User: The target is the bacterial ribosomal protein S18 acetylase RimI, and the binder is a 90-residue minibinder.

Target sequence: MFDIFQADLSQAHQAQALVDLMDEYARHPMGQGKPLDAAIKQQLPQALQARTDSFHVLAFDGQRPVGLVNCFEGFSTFACKPLVNIHDVIITAAYRGQGLTRQLFAKVEELARERGCCKLTLEVLEGNQQAKKAYQALGFAGYQLDPEMGQALFWEKKL

Starting design: SGLTEEELEIAIIMDMGFVKFARLAFENNFSVEEIVRRLRLAAPGIPEEDFEELERRLKEAKDKKEAQKITYDFMKKHSKEFAEGYAKWQ

Here is the predicted structure of the unmutated complex.
């Protein structure tokens, strides 16, 4: 049984759990391929705690941190309500395949509703039908203003 | 048809990993060698001949867009091996 809750980053053990799980992902070859920089490890919990528009979900098995979701609030001007973007989902290796992902997403939805949010958002690669099917099973759908123009794309400019 | 909890979890985690890897590689202009090196580490269960073919195709790519597609198609083709590698990674 997992203990799943909104992280309180003022608590040292919870801040450390977030850093450790982020570091685990960073070390992965499809992540950064190396540890998080020491400066980032020291600064990240404080930087996140200083935001009023983020929340983080931790999962523990007893004393062991096993899952993390990092969420950032956006705003829907037409709804005049906040929304939540799911930025990172991390599950430590030994705990994958045990239904933790669905439990993490359920907690995120609960917290988003408590914040008055009108929707959850995330990014998915258009050609990844397995991921799209999984997200659809969780209630997500593609964003589209005009069917003839296709679905909206997420573009960026490096600064 | 419904997904098992494991299938759902793997699909979501691997999609987020594929998106992040594609961004990292594109933003930092990874060499062909770096892309292949990282994917070998991430999915050691893939036969070496498939990585050799990936490397060859990436070297022949005309631009970054084609290279990204080749990389994405490779990860998608071997999604089971990437999921297995990710499950074992510490």
């Amino acid at each position: 049984m997992f203990d799943i809750f909104q992280a309180d980053l003022s608590q040292a053990h919870q801040a450390q759990a977030l850093v450790d799980l982020m570091d685990e992902y960073a070390r992965h070859p499809m992540g950064q391929g190396k540890p998080l920089d020491a400066a980032i490890k020291q600064q990240l919990p404080q930087a996140l705690q200083a935001r009023t528009d983020s929340f983080h979900v931790l999962a523990f098995d007893g004393q062991r941190p096993v899952g993390l979701v990092n969420c950032f609030e956006g705003f829907s001007t037409f709804a005049c309500k906040p929304l939540v973007n799911i930025h990172d989902v991390i599950i430590t290796a030994a705990y994958r395949g045990q239904g933790l992902t669905r439990q993490l997403f359920a907690k995120v939805e609960e917290l988003a509703r408590e914040r008055g949010c009108c929707k959850l958002t995330l990014e998915v690669l258009e050609g990844n039908q397995q991921a799209k099917k999984a997200y659809q099973a969780l209630g997500f759908a593609g964003y589209q203003l005009d069917p003839e123009m296709g679905q909206a794309l997420f573009w960026e400019k490096k600064l | 048809s419904g997904l098992t909890e494991e299938e759902l979890e793997i699909a979501i985690i691997m999609d987020m990993g594929f998106v992040k890897f594609a961004r990292l590689a594109f933003e930092n202009n990874f060499s062909v060698e770096e892309i292949v090196r990282r994917l070998r580490l991430a999915a050691p269960g893939i036969p070496e001949e498939d990585f050799e073919e990936l490397e060859r195709r990436l070297k022949e790519a005309k631009d970054k867009k084609e290279a990204q597609k080749i990389t994405y198609d490779f990860m998608k083709k071997h999604s089971k091996e990437f999921a297995e590698g990710y499950a074992k990674w510490q």

How does this design sit on the target?

Advisor: The structures and binding outcomes here are all computed, not measured. The binder's first helix supplies most of the interface. Its Ile12 rests among target Thr101, Phe105, Ala134 and Tyr135, its Glu9 and Asp15 make hydrogen bonds, and its Glu5, Lys20 and Arg23 form salt bridges. The second and fourth helices meet the target loop around Pro29 and Met30.

User: As a first step, is binder Ala87 to Trp tolerated without loss of affinity?

Advisor: Yes, predicted affinity is about unchanged. In the fourth helix, alanine only grazes target Ala93, while tryptophan lies against Ala93 and Arg96. Binder Trp89 loses target Arg27, perhaps offsetting that. The starting design remains the running best.

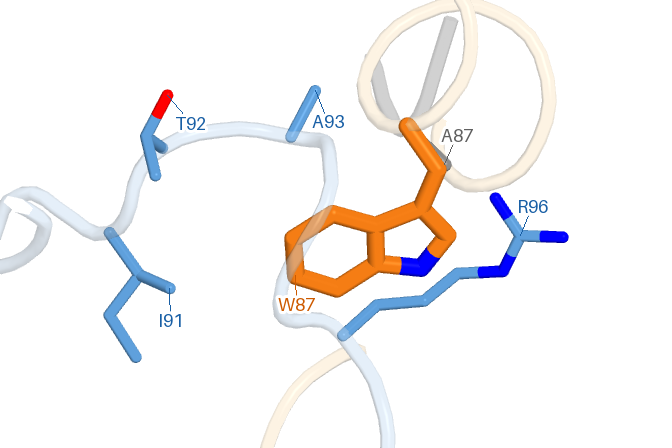
Ala87 to Trp near target Ala93 and Arg96, with the old side chain gray, the new one orange and target residues blue. Here and below, any dashes link polar atoms that lie close in one sampled model; a bond that most other predictions lack is treated as absent in the text.

User: Does Ile12 to Asp push affinity up or down?

Advisor: Down, in the prediction, so Ile12 stays. The aspartate variant cannot be placed reliably, leaving its contacts unknown. A charge probably suits the largely nonpolar patch around target Phe105 and Tyr135 poorly.

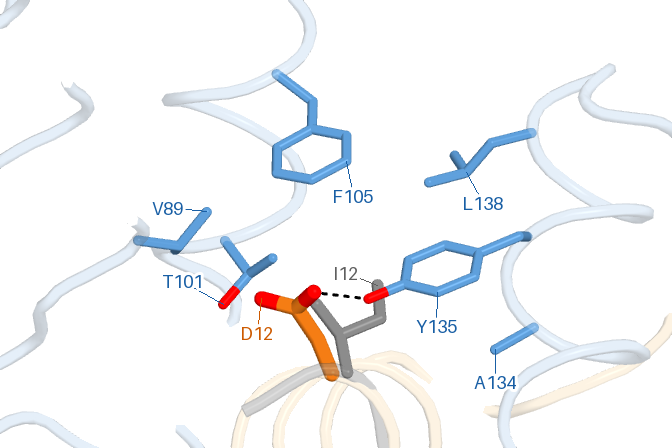
Ile12 to Asp, with target Thr101, Phe105, Ala134 and Tyr135.

User: Does the Ile13 to Leu variant enhance binding?

Advisor: Yes, it enhances predicted binding and becomes the running best. Isoleucine at this first-helix position touches target Ile91, whereas leucine also reaches Val89 and Arg96. Moving the branch farther from the backbone seems to improve the fit while keeping the side chain nonpolar.

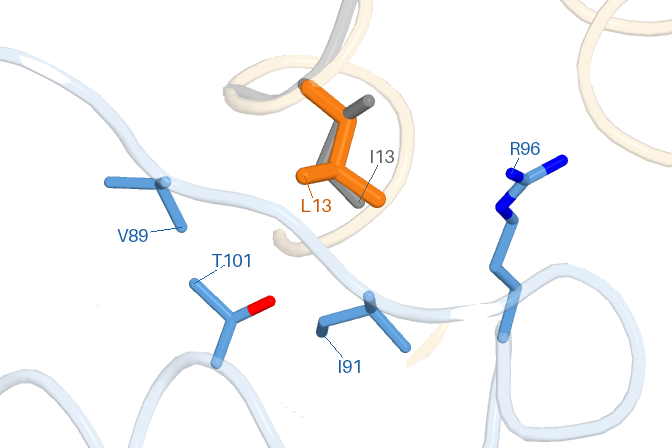
Ile13 to Leu, with target Val89, Ile91 and Arg96.

User: State how Glu6 to Gln together with Leu24 to Phe alters the interaction.

Advisor: The modelled interaction is diminished, and neither substitution is kept. Both first-helix positions retain their partners, target Gly97 for position 6 and Gln32 for position 24. The contacts do not explain the decline or show which substitution causes it.

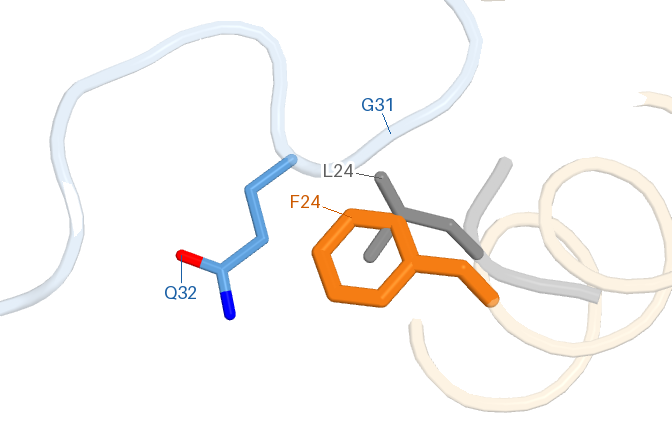
Leu24 to Phe, with target Gly31 and Gln32.

User: Is Gly17 to Met tolerated without loss of affinity?

Advisor: Yes, and predicted affinity even improves, so Met17 joins the running best. Glycine in the first helix scarcely reaches target Tyr25 and Met30, while methionine settles against both and His28. Filling that space apparently outweighs losses elsewhere, including binder Asp15's hydrogen bond to target Tyr135.

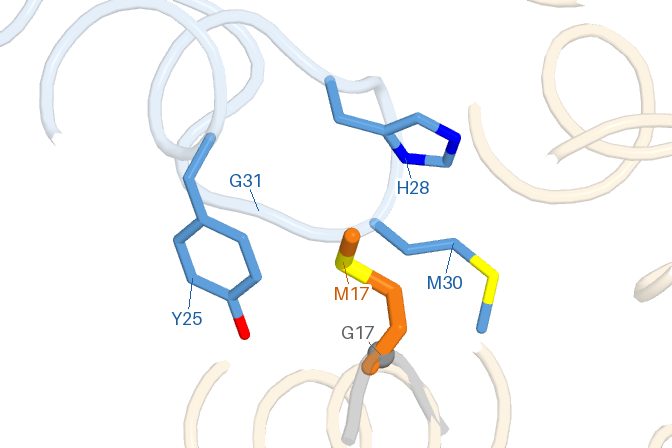
Gly17 to Met, with target Tyr25, His28 and Met30.

User: Which way does Trp89 to Phe push affinity?

Advisor: Neither way, the prediction suggests, so Trp89 stays. Either ring in this binder loop meets target His28 and Pro29, and phenylalanine adds Arg27. The smaller aromatic seems sufficient.

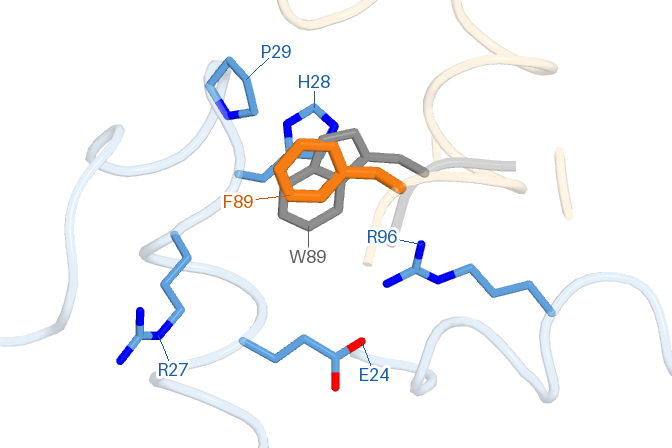
Trp89 to Phe, with target Arg27, His28 and Pro29.

User: Does combining Leu13 to Phe with Met14 to Ile enhance binding?

Advisor: No, it reduces predicted binding, and both are dropped. Binder Leu13 contacts target Val89, Ile91 and Arg96, and binder Met14 contacts target Met30, but neither replacement touches the target consistently. The ring may be too bulky, or isoleucine may lack methionine's reach; this step cannot separate the two.

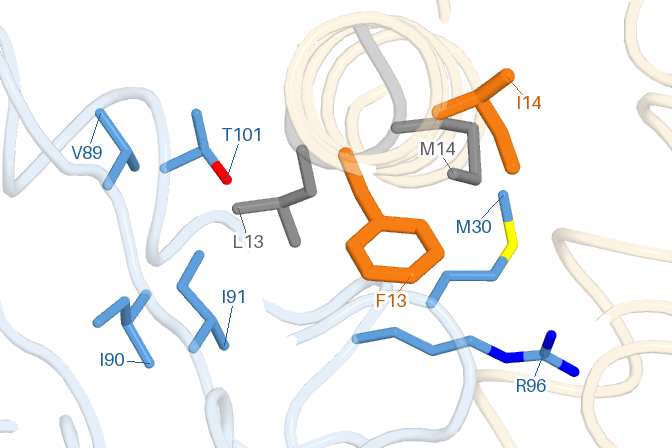
Leu13 to Phe and Met14 to Ile, with target Met30, Val89, Ile91 and Arg96.

User: How does Leu3 to Asp alter the interaction?

Advisor: It leaves the computed interaction about the same, and Leu3 stays. This binder loop position trades packing against target Lys133 and Ala134 for a salt bridge with Lys133, apparently an even exchange.

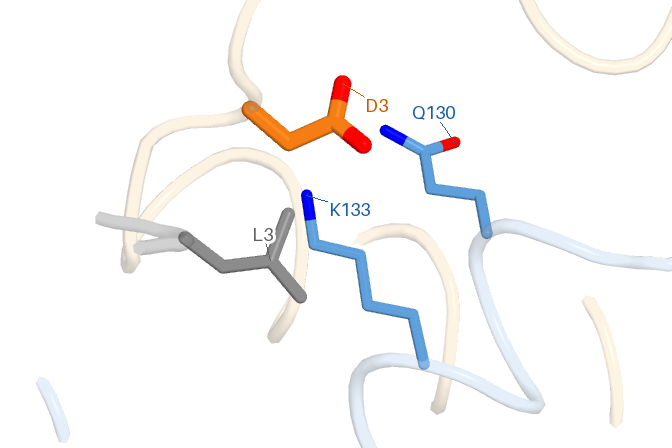
Leu3 to Asp near target Gln130 and Lys133, with the old binder laid onto the new pose.

User: Is Arg38 to Thr tolerated without loss of affinity?

Advisor: No, predicted affinity falls, so Arg38 stays. From the second helix, arginine hydrogen-bonds to the backbone of target Pro29, Gly31 and Gln32. Threonine touches target Pro29 and Met30 but makes none of those bonds, probably because it is too short.

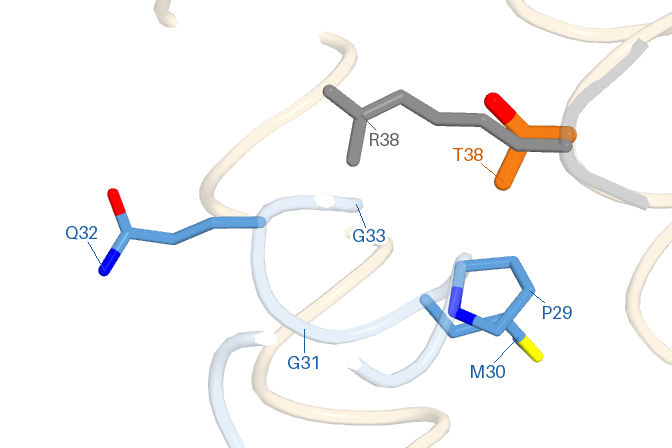
Arg38 to Thr, with target Pro29, Met30, Gly31 and Gln32.

User: In your view, does Ile10 to Tyr move affinity up or down?

Advisor: Up, by a large predicted margin, and Tyr10 enters the running best. Isoleucine in the first helix only brushes target Arg96 and Gly97, while tyrosine rests against both. Its broad ring plausibly covers this loop better. Elsewhere, binder Lys20 gains packing with target Asp88, and binder Tyr72 loses its hydrogen bond to target Gly127.

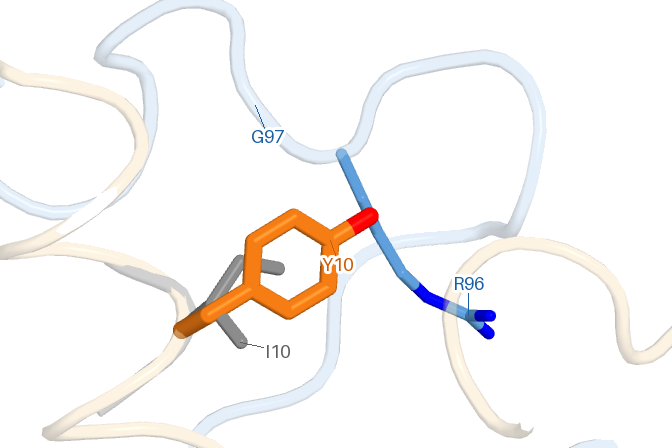
Ile10 to Tyr, with target Arg96 and Gly97.

User: Does the Leu13 to Lys variant enhance binding?

Advisor: No, it sharply reduces predicted binding, so Leu13 stays. Lysine gives up target Val89 and Ile91 and merely skims Ala93 and Arg96, probably because its charge is unwelcome on that nonpolar surface. Binder Glu9 also loses contact with target Ile91 and a hydrogen bond to the Gln98 backbone.

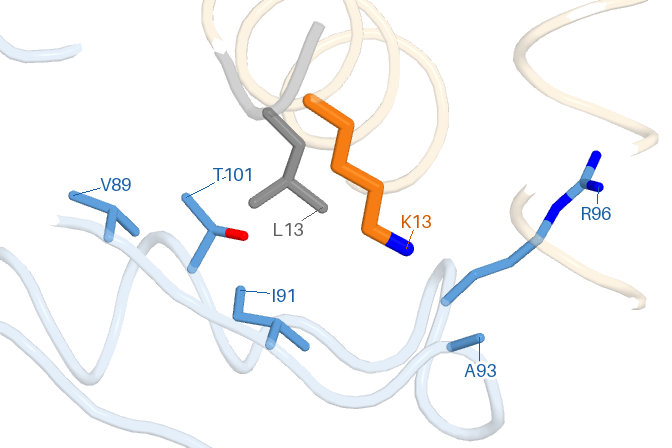
Leu13 to Lys, with target Val89, Ile91, Ala93 and Arg96.

User: State how the Glu6 to Ala substitution alters the interaction.

Advisor: The modelled interaction is essentially unaltered, and Glu6 stays. Alanine still touches target Gly97, suggesting that glutamate's length and charge contribute little here.

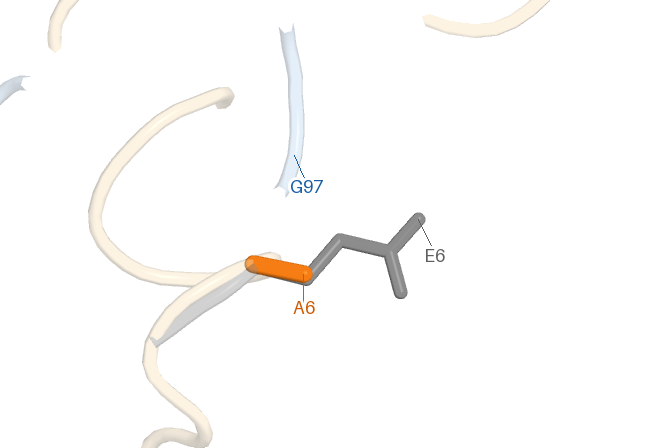
Glu6 to Ala, with target Gly97.

User: Is Met17 to Leu tolerated without loss of affinity?

Advisor: No, affinity is predicted to drop, so Met17 stays. Leucine meets the same target residues, Tyr25, His28 and Met30, so its partners alone do not explain this. Binder Asp15 loses its hydrogen bond to target Asn128, and binder Lys20 its packing with target Asp88, hinting that the branched side chain shifts the fit.

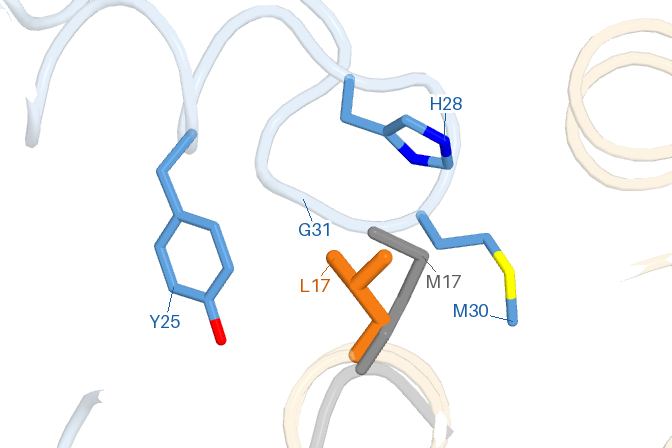
Met17 to Leu, with target Tyr25, His28 and Met30.

User: Does Lys20 to Arg push affinity up or down?

Advisor: Neither direction, as modelled, and Lys20 stays. From the first helix, both residues touch target Tyr25, hydrogen-bond to the His87 backbone and form a salt bridge with Asp88. Either positive side chain seems to serve.

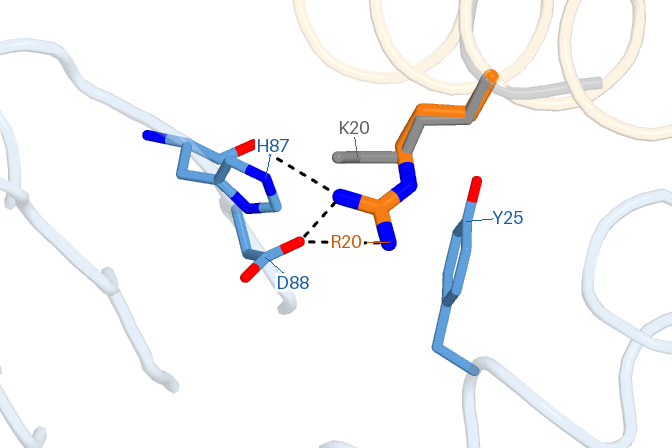
Lys20 to Arg, with target Tyr25, His87 and Asp88.

User: Does the Met17 to His variant enhance binding?

Advisor: No, it reduces predicted binding, and the running best keeps Met17. Histidine also meets target Tyr25, His28 and Met30, so the contacts give no clear cause. A flexible, nonpolar chain may conform to this site better than a rigid, polar ring.

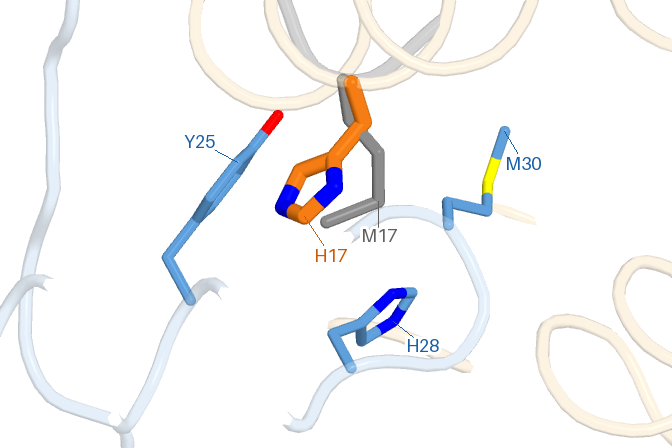
Met17 to His, with target Tyr25, His28 and Met30.

User: How does Arg23 to Lys alter the interaction?

Advisor: It leaves the predicted interaction much the same, so Arg23 stays. Lysine preserves the salt bridge from the first helix to target Glu123, suggesting that charge matters more than shape here.

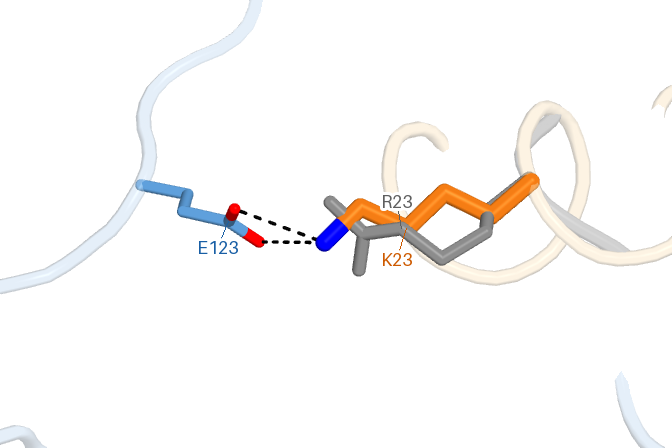
Arg23 to Lys, with target Glu123.

User: Are Glu27 to Gly and Lys76 to Ile tolerated together without loss of affinity?

Advisor: Yes, and predicted affinity improves, so both are carried forward. In the first helix, Gly27 removes a negative charge near target Glu156 while keeping the backbone hydrogen bond to target Lys158. In the fourth, Lys76 touches only target Gly127, whereas Ile76 also reaches target Leu125 and Asn128. Less repulsion, more packing or both could be responsible, since neither substitution is tried alone.

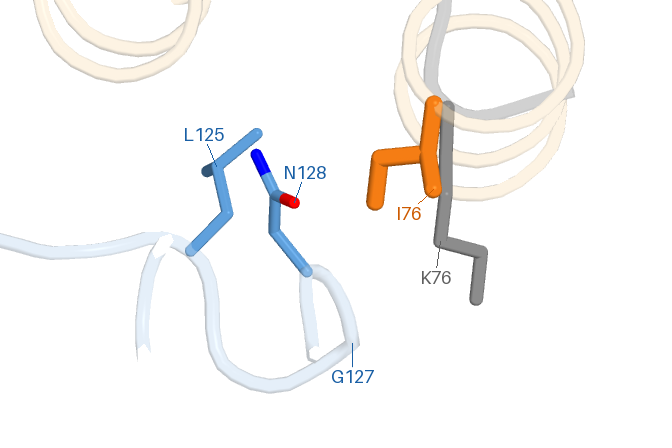
Lys76 to Ile, with target Leu125, Gly127 and Asn128.

User: Which design is best overall?

Advisor: The one combining Ile10 to Tyr, Ile13 to Leu, Gly17 to Met, Glu27 to Gly and Lys76 to Ile. Its predicted binding is far better than the starting design's, and its interface is modelled with confidence.

Final design: SGLTEEELEYAILMDMMFVKFARLAFGNNFSVEEIVRRLRLAAPGIPEEDFEELERRLKEAKDKKEAQKITYDFMIKHSKEFAEGYAKWQ

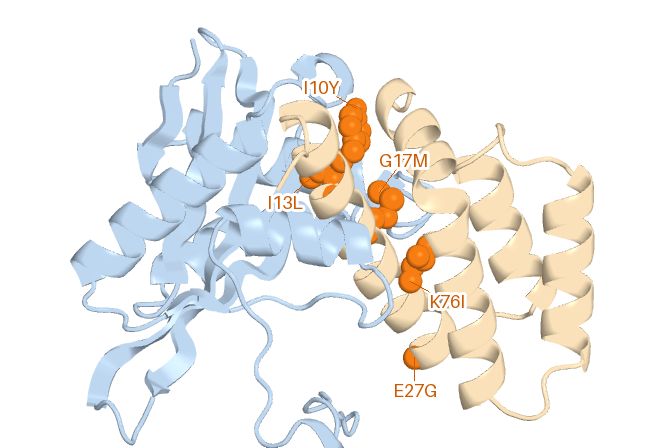
The whole final complex, with the target pale blue, the binder pale orange and side chains that differ from the start as orange spheres.

User: What does this target want from a binder?

Advisor: The predictions favor a first helix with closely fitted, largely nonpolar side chains: Tyr10 against target Arg96 and Gly97, Ile12 against target Phe105 and Tyr135, Leu13 against target Val89 and Ile91, and Met17 against target Tyr25, His28 and Met30.

Around that core, they favor binder Arg38 for reaching the target's loop backbone, and accept lysine or arginine at binder positions 20 and 23, opposite target Asp88 and Glu123. Binder Gly27 and Ile76 are favored as a pair, while positions 3, 6, 87 and 89 tolerate the single substitutions tried without gaining from them.

In the binder, the predictions argue against putting a charge at position 12 or 13, replacing Met17 with leucine or histidine, and shortening Arg38 to threonine. They also disfavor Phe13 paired with Ile14, and Gln6 paired with Phe24.